# Nanobody design against cellulose biosynthesis protein BcsQ

The starting design is a 118-residue nanobody that meets BcsQ with all three CDR loops. The structures and binding outcomes described here come from computational prediction, not from measurement.

Target sequence: MAIIALVAAKGSPGVTTSALACALTWHRRLVLAECDPAGGSLLAGFLGGTLDGPRGIGELAVGELRDGNLEATFWSQLVDLDAPKRERLLLPGVVDPAQAGSVTPLWQRFADFFTELDHGDPPYDVLVDCGRLHVPGPPWPLLRAASVVLVVTRARLPEVSATRALVRAIQRDFTEHRVAPGALRLLLVGGGHGRGEISKALQLPVIARLPHDPRTAEVLTLGGTVRVGRPLLRAASELEVPIGALLDRRRARLAWPVTQEVPNAV

Starting nanobody: QVQLVETGGGLVQPGGSLKLSCAASGSNFRNYSMGWYRQAPGKQRELVATMILNVASNSEDSVKGRFTISRDNAKNTVYLQMNSLKPEDTAVYYCNAALIINPNGNYWGQGTQVTVSS

Predicted starting complex, target first:
Amino acid sequence: MAIIALVAAKGSPGVTTSALACALTWHRRLVLAECDPAGGSLLAGFLGGTLDGPRGIGELAVGELRDGNLEATFWSQLVDLDAPKRERLLLPGVVDPAQAGSVTPLWQRFADFFTELDHGDPPYDVLVDCGRLHVPGPPWPLLRAASVVLVVTRARLPEVSATRALVRAIQRDFTEHRVAPGALRLLLVGGGHGRGEISKALQLPVIARLPHDPRTAEVLTLGGTVRVGRPLLRAASELEVPIGALLDRRRARLAWPVTQEVPNAV
Amino acid sequence: QVQLVETGGGLVQPGGSLKLSCAASGSNFRNYSMGWYRQAPGKQRELVATMILNVASNSEDSVKGRFTISRDNAKNTVYLQMNSLKPEDTAVYYCNAALIINPNGNYWGQGTQVTVSS
Repeated sequence: MAIIALVAAKGSPGVTTSALACALTWHRRLVLAECDPAGGSLLAGFLGGTLDGPRGIGELAVGELRDGNLEATFWSQLVDLDAPKRERLLLPGVVDPAQAGSVTPLWQRFADFFTELDHGDPPYDVLVDCGRLHVPGPPWPLLRAASVVLVVTRARLPEVSATRALVRAIQRDFTEHRVAPGALRLLLVGGGHGRGEISKALQLPVIARLPHDPRTAEVLTLGGTVRVGRPLLRAASELEVPIGALLDRRRARLAWPVTQEVPNAV
Repeated sequence: QVQLVETGGGLVQPGGSLKLSCAASGSNFRNYSMGWYRQAPGKQRELVATMILNVASNSEDSVKGRFTISRDNAKNTVYLQMNSLKPEDTAVYYCNAALIINPNGNYWGQGTQVTVSS
């Protein structure tokens, strides 16, 4: 029960597809929030562009700035990915560019709100698609609030090089803002170099590899029908276990105050 | 507001196949998650399969691989292909449409009887 953030470097594919695959297969209650400052893609692609009226984080931002109404309106902006259960919910990202300027000043407000969903009844995990972090107005407050940050990359040299710059930028931001260490991990997509090689090159642990499954990825991007048993969706379902382990370790640390004085200062 | 009409039920021998159809009338068919439920005599209604937007998902019955849900958005229709039918599959089968943006947008068809007996 926490914020899990997904982010990628410029030119790296697969962050939104990975986020959606996880959301569709998550075993706990989940909100998938599209928080890419360049805008969301799931309404037009996966959902087929057929929803009536404006919906999502852009609407929440405009309403919050105008009336302070985030708490009152949040749930009405969600799309139920497992209707009618409302256990896997989507907060669509910005589709109207005029709303992008409204979202950027509210990243901290959204981070605080998403954190509180962990304490609701029922509680929700929040999976945040931060998109590619190189664009103006990056959702740094969401990355700082996350209990787990997954850096999504292909295991190929051009993407590894760009991903190194992203990893260092995140580490620098966390140091400068005195962020309590979250679990920063690599999520590999598709084939390429082995986990050990990538982990060594980026000096970060690899949490998992999502397989190359272009038919499923196309459906998640453009719409269509896919079975839950497909390789990408099966691997995304299994990813919840190591993420859960990281969340449990972070909870244990935060629930037990760490007094770093040496008790027997001998 | 959507109306649902199920067709394709009937009497079938064990091991046989049926394909149920559910025609939806109303606007914005794509805004609904479609599902099939069944209710056997003396039992509670149970989920058989859902088509959550673009992802087909089955209940515990999907483990057996006998039933397949599919959707044709051009025809506003959802299907349930039922293969290798058993007497235990005898029930009234209901189509369900759940609006993905409003928790109160949940609609049911009248049901179609499926009877599996020799």

Residues are numbered sequentially along each chain, not by an antibody scheme.

CDR2 rests against the target's helical F46 and L47, while binder N54 and A56 form backbone hydrogen bonds with target V226. In CDR3, binder I100 pairs its backbone with target D80, and I101 lies against target L51 and R55. CDR1 touches the target's T50 to D52 stretch, and binder S33 hydrogen bonds to the backbone of target A83.

Changes always refer to the binder. Each mutant is built on the running best and compared with it.

## CDR3 and the target's R55 and R86

P103D, in CDR3, is predicted to diminish binding. The proline packs against target R86, whereas the aspartate mutant cannot be placed on the target with confidence. An acid beside an arginine might seem attractive, but proline also restrains the backbone, and losing that restraint may unsettle the loop. The starting design remains the running best.

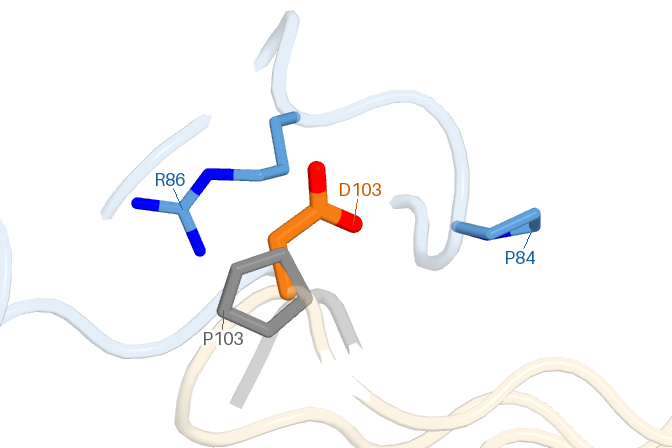
P103D near target P84 and R86, with the old side chain in gray, the new one in orange and target residues in blue. Only one of the repeated predictions is pictured each time, with dashes for its possible hydrogen bonds; the text goes by what most predictions agree on, which may be fewer bonds.

For I101Y, the predicted effect is positive. The isoleucine touches target L51 and R55. The tyrosine lies against D52 and R55, and its backbone gains a hydrogen bond to R55, so it may seat this part of CDR3 better. Binder N106 also reaches target P84, while binder N28, R30 and I100 lose their links to target D52, T50 and L51, respectively. This mutant becomes the running best.

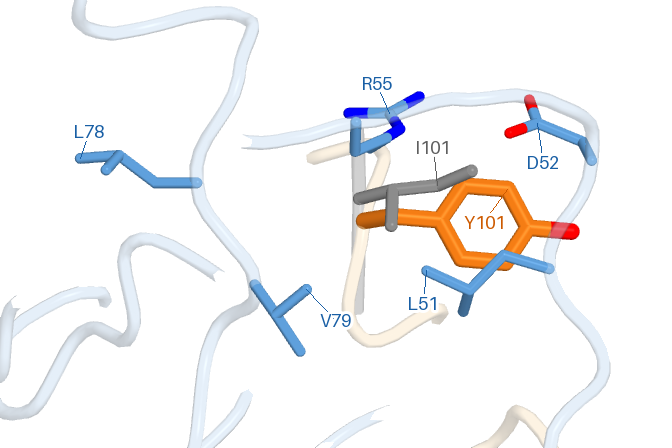
I101Y among target L51, D52, R55, L78 and V79.

## CDR1 and the loop around target A83

S33N is predicted to boost binding. The serine packs on target A83 and hydrogen bonds to its backbone. Asparagine keeps these contacts and adds a hydrogen bond to the backbone of target L81, probably because its longer amide side chain can span more of the loop. The gain comes even though binder Y101 stops packing on target R55 and P103 leaves target R86. S33N joins I101Y in the running best.

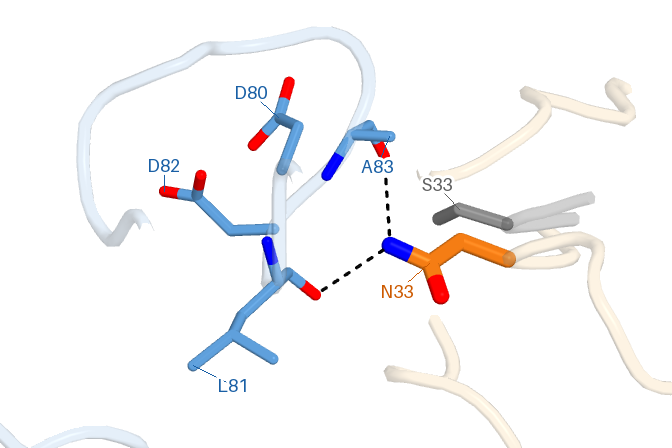
S33N beside target D80, L81, D82 and A83.

## CDR2, CDR3 and the target's nonpolar surfaces

L53I+A56V+Y101F leaves predicted binding about the same. In CDR2, binder L53 touches target F46 and L47, but isoleucine keeps only L47. Binder A56 by now only grazes target V226 and V228, whereas valine pairs its backbone with V226 and packs on V226 and R227. In CDR3, phenylalanine trades target L51 for T50, R55 and V79, and binder N54 gains contact with target F46. These gains and losses may cancel, or may each matter little. None of the changes is kept.

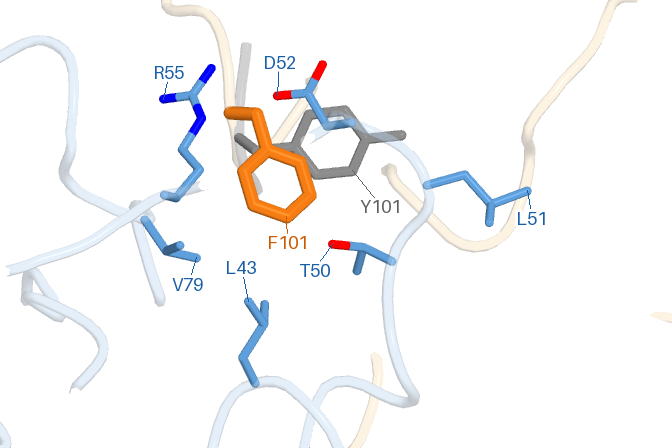
The Y101F change of this mutant, with target L43, T50, L51, D52, R55 and V79.

N102S makes no appreciable difference to predicted binding. Neither asparagine nor serine at this CDR3 position holds a lasting contact with the target, which fits the neutral result. The running best keeps N102.

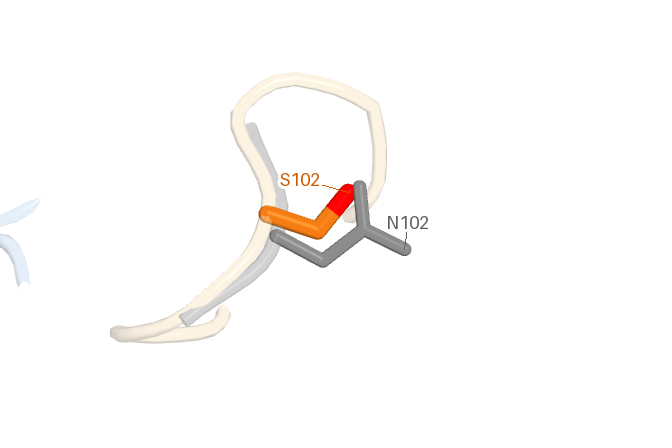
N102S, with no target residue close enough to be drawn.

With Y101F alone, the predicted effect is neutral. Like tyrosine, phenylalanine touches target L51 and D52 and makes the backbone hydrogen bond to R55, and it also packs against R55. The tyrosine hydroxyl therefore appears dispensable. Y101 stays in the running best.

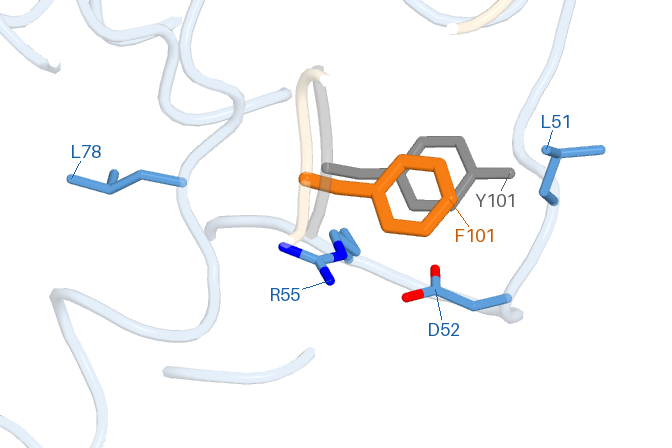
Y101F beside target L51, D52, R55 and L78.

V55I, in CDR2, is predicted to bind about as well as the running best. The valine touches target V226, and the longer isoleucine reaches F46 and V228 as well. This nonpolar patch seems to accept an extra methyl group without rewarding it, and the change is not carried forward.

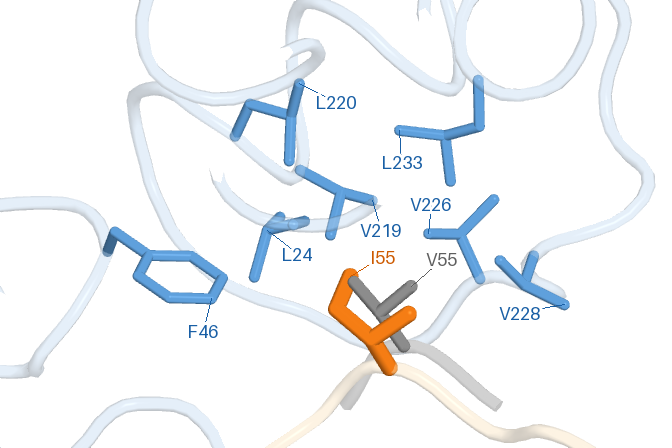
V55I among target L24, F46, V219, L220, V226, V228 and L233.

## CDR3 along target V79 to P84

R30V+A98G+I100L is predicted to diminish binding sharply. In the running best, binder R30 in CDR1 only brushes target G48, A98 rests on target A83 and P84, and I100 packs on target V79 while pairing its backbone with D80. The mutant has no reliable placement, so its contacts cannot be read. Glycine removes a packing methyl group and loosens the backbone, and leucine branches differently from isoleucine. Either could disturb CDR3, but no single change can be blamed, and all are dropped.

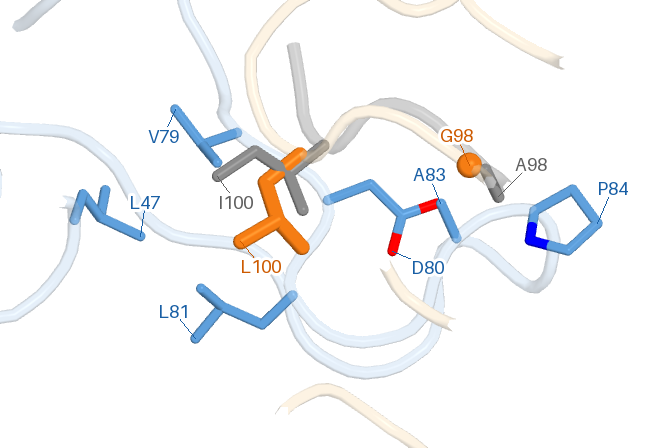
I100L and A98G near target L47, V79, D80, L81, A83 and P84.

For L99N+I100R+Y101F, the predicted effect is strongly positive. Binder position 99 barely reaches target A83 with either side chain. R100 keeps the backbone pairing with target D80 and exchanges packing on V79 for L47, D80 and L81, plausibly using the long aliphatic stem of arginine. F101 leaves target D52 and settles among L43, L47, L51, R55 and V79, retaining its backbone hydrogen bond to R55.

CDR2 adjusts too. Binder L53 gains target L24, and N54 packs on target V219 and hydrogen bonds to its backbone. Binder V55 loses target V226, and N106 in CDR3 loses target P84. Since Y101F alone is neutral, the gain probably needs one or both of the other changes, perhaps by letting the ring sit deeper among the leucines. All three enter the running best together.

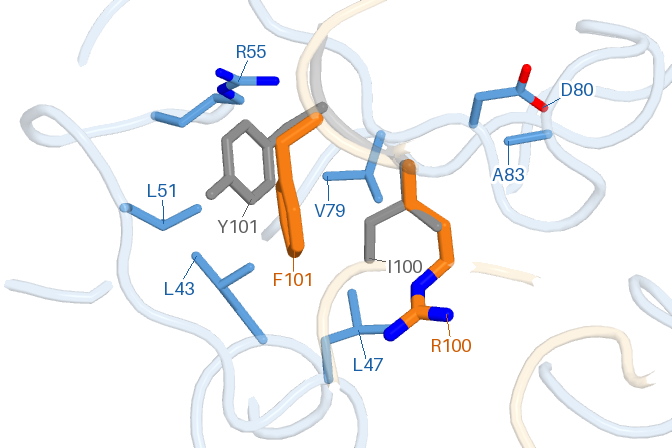
Y101F and I100R with target L43, L47, L51, R55, V79, D80 and A83.

## CDR2 between target L24 and V226

L53M leaves predicted binding essentially unchanged. The leucine packs on target L24 and F46, and the flexible methionine extends this to L47 and L81. Both suit a hydrophobic surface, and the wider reach brings no clear benefit. The running best retains L53.

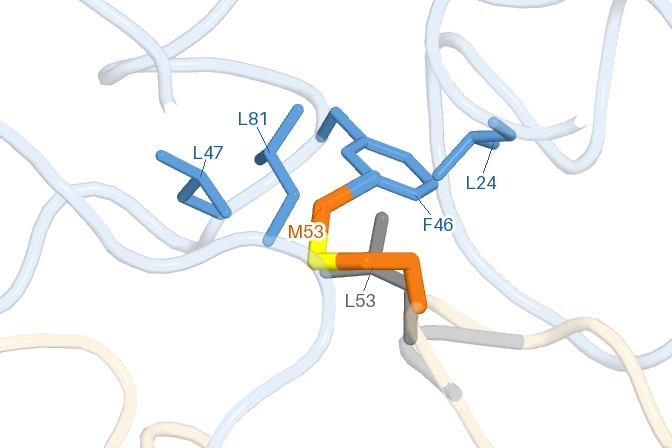
L53M among target L24, F46, L47 and L81.

N54Y+A56W+A98D has a large negative predicted effect. Binder N54 fits against target V219, G223 and G224, hydrogen bonding to the backbone of V219 and pairing its own backbone with V226. Binder A56 continues that pairing with V226 and V228, and A98 sits on target A83 and P84. No dependable binding arrangement emerges for the mutant. Bulky rings may crowd the closely paired backbones, and aspartate may put a charge on a nonpolar surface, but these possibilities are not separated. The mutant is set aside.

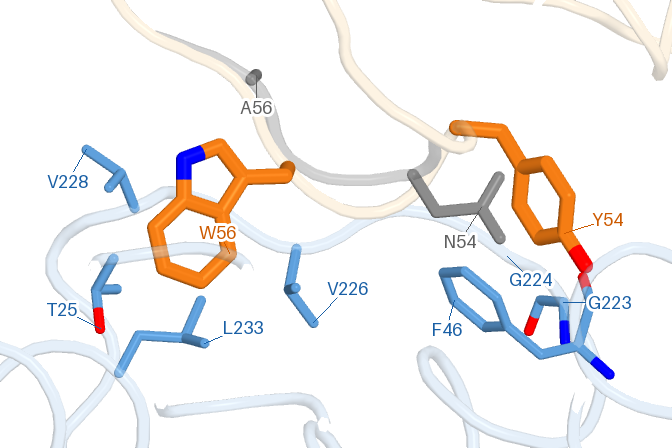
N54Y and A56W laid onto the earlier design's pose, near target T25, F46, G223, G224, V226, V228 and L233.

I52V has little effect on predicted binding. The isoleucine packs on target D82, while the shorter valine only skims L24, L81 and D82. Binder R100 also loses target L47. These contacts appear to contribute little individually, and the running best keeps I52.

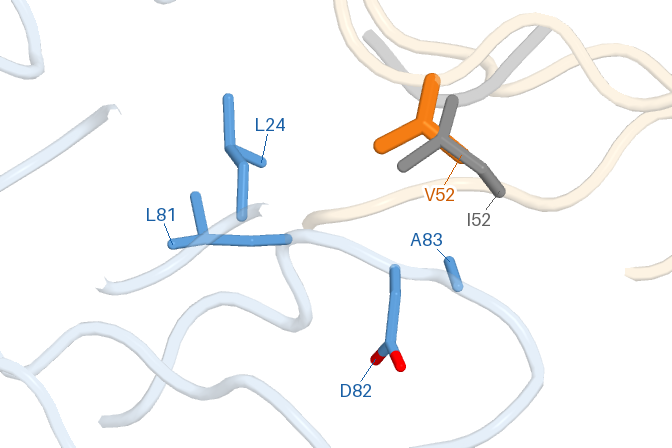
I52V near target L24, L81, D82 and A83.

## The surfaces around target V79, V228 and L81

With F101L in CDR3, predicted binding holds about level. Leucine gives up the ring's contacts with target L43, L47 and L51, but still packs on R55 and V79 and keeps the backbone hydrogen bond to R55. An aromatic ring thus seems unnecessary in this setting. That hydrogen bond, which tyrosine, phenylalanine and leucine share and the starting isoleucine lacks, may matter more. F101 stays.

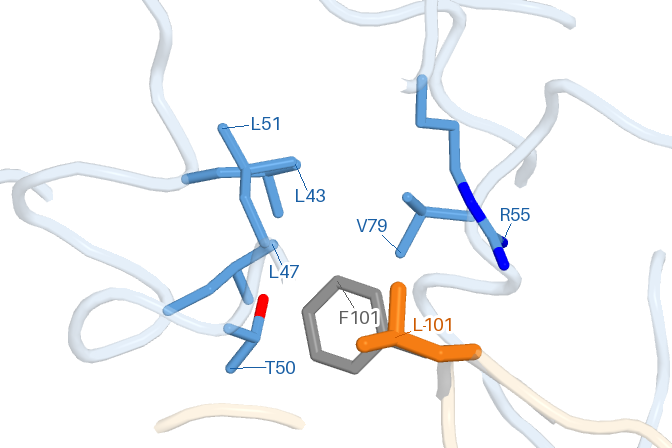
F101L with target L43, L47, T50, L51, R55 and V79.

V55N, in CDR2, is predicted to diminish binding. In the running best the valine packs on target V228 and L233, but asparagine finds no stable contact and the binder shifts on the target. Binder L53 picks up target V228, while N33 loses its hydrogen bond to target L81, I52 leaves target D82, and N54 loses its hydrogen bond to target V219. Given that isoleucine is tolerated here, the likely problem is a polar amide facing a hydrophobic patch. V55 is retained.

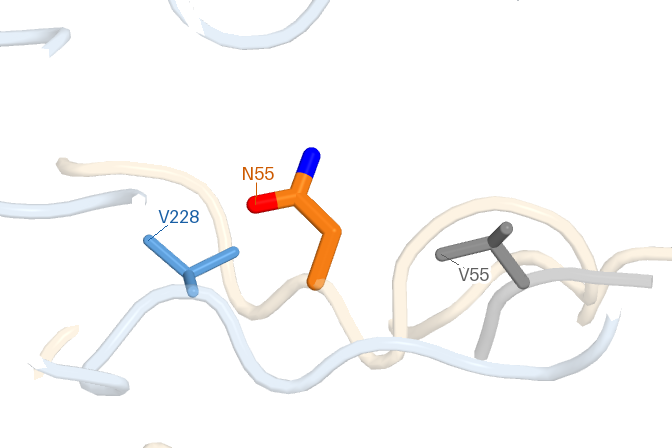
V55N near target V228, with the old binder laid onto the new pose.

The predicted effect of N33S, in CDR1, is negative. Serine keeps the packing and hydrogen bond at target A83 but loses the bond to the backbone of L81. Binder R100 takes up a hydrogen bond to that backbone, yet stops packing on target L47 and L81. New contacts from binder I52 to target L24 and from framework T68 to target R227 do not compensate. Asparagine is thus preferred to serine in both backgrounds tested, and N33 stays.

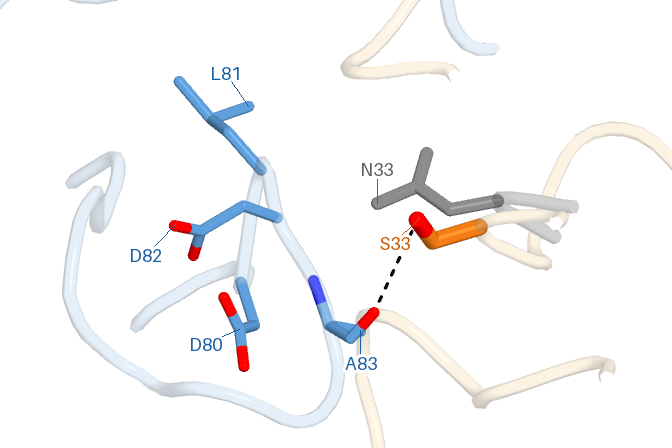
N33S beside target D80, L81, D82 and A83.

## What BcsQ wants from a binder

The overall best design carries S33N+L99N+I100R+I101F. It is predicted to bind far better than the starting nanobody, and its interface is modelled with confidence.

Final nanobody: QVQLVETGGGLVQPGGSLKLSCAASGSNFRNYNMGWYRQAPGKQRELVATMILNVASNSEDSVKGRFTISRDNAKNTVYLQMNSLKPEDTAVYYCNAANRFNPNGNYWGQGTQVTVSS

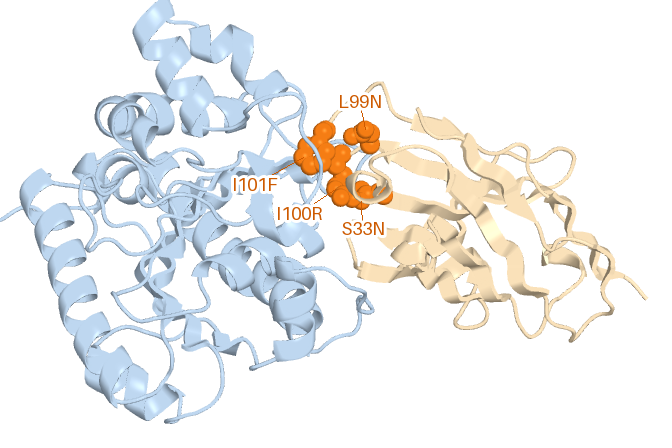
The whole final complex, with the target in pale blue, the binder in pale orange and the side chains that differ from the start as orange spheres.

The predictions favor a binder that hydrogen bonds to the backbone of the target's loops and covers the nonpolar surfaces beside them. Along target D80 to P84, they favor asparagine at binder position 33, reaching the backbone of L81 and A83, and backbone pairing from position 100 to D80. R100 with N99 and F101 is the best CDR3 combination found, though the individual shares are unknown. Position 101 suits phenylalanine, tyrosine or leucine, packed near target R55 with its backbone bonded to that residue.

In CDR2, the predictions favor hydrophobic side chains at position 53 (leucine or methionine, against target L24 and F46) and position 55 (valine or isoleucine, near target V228). Binder N54 and A56 supply the backbone pairing with target V226 and V228. Positions 52 and 102 tolerate the conservative changes tried, and extra contacts at 53 or 55 bring no clear gain.

The predictions argue against asparagine at 55, serine at 33 and aspartate in place of P103. Large aromatics at 54 and 56, and glycine or aspartate in place of A98, also call for caution, although they fare badly only in combined mutants and are not tested alone.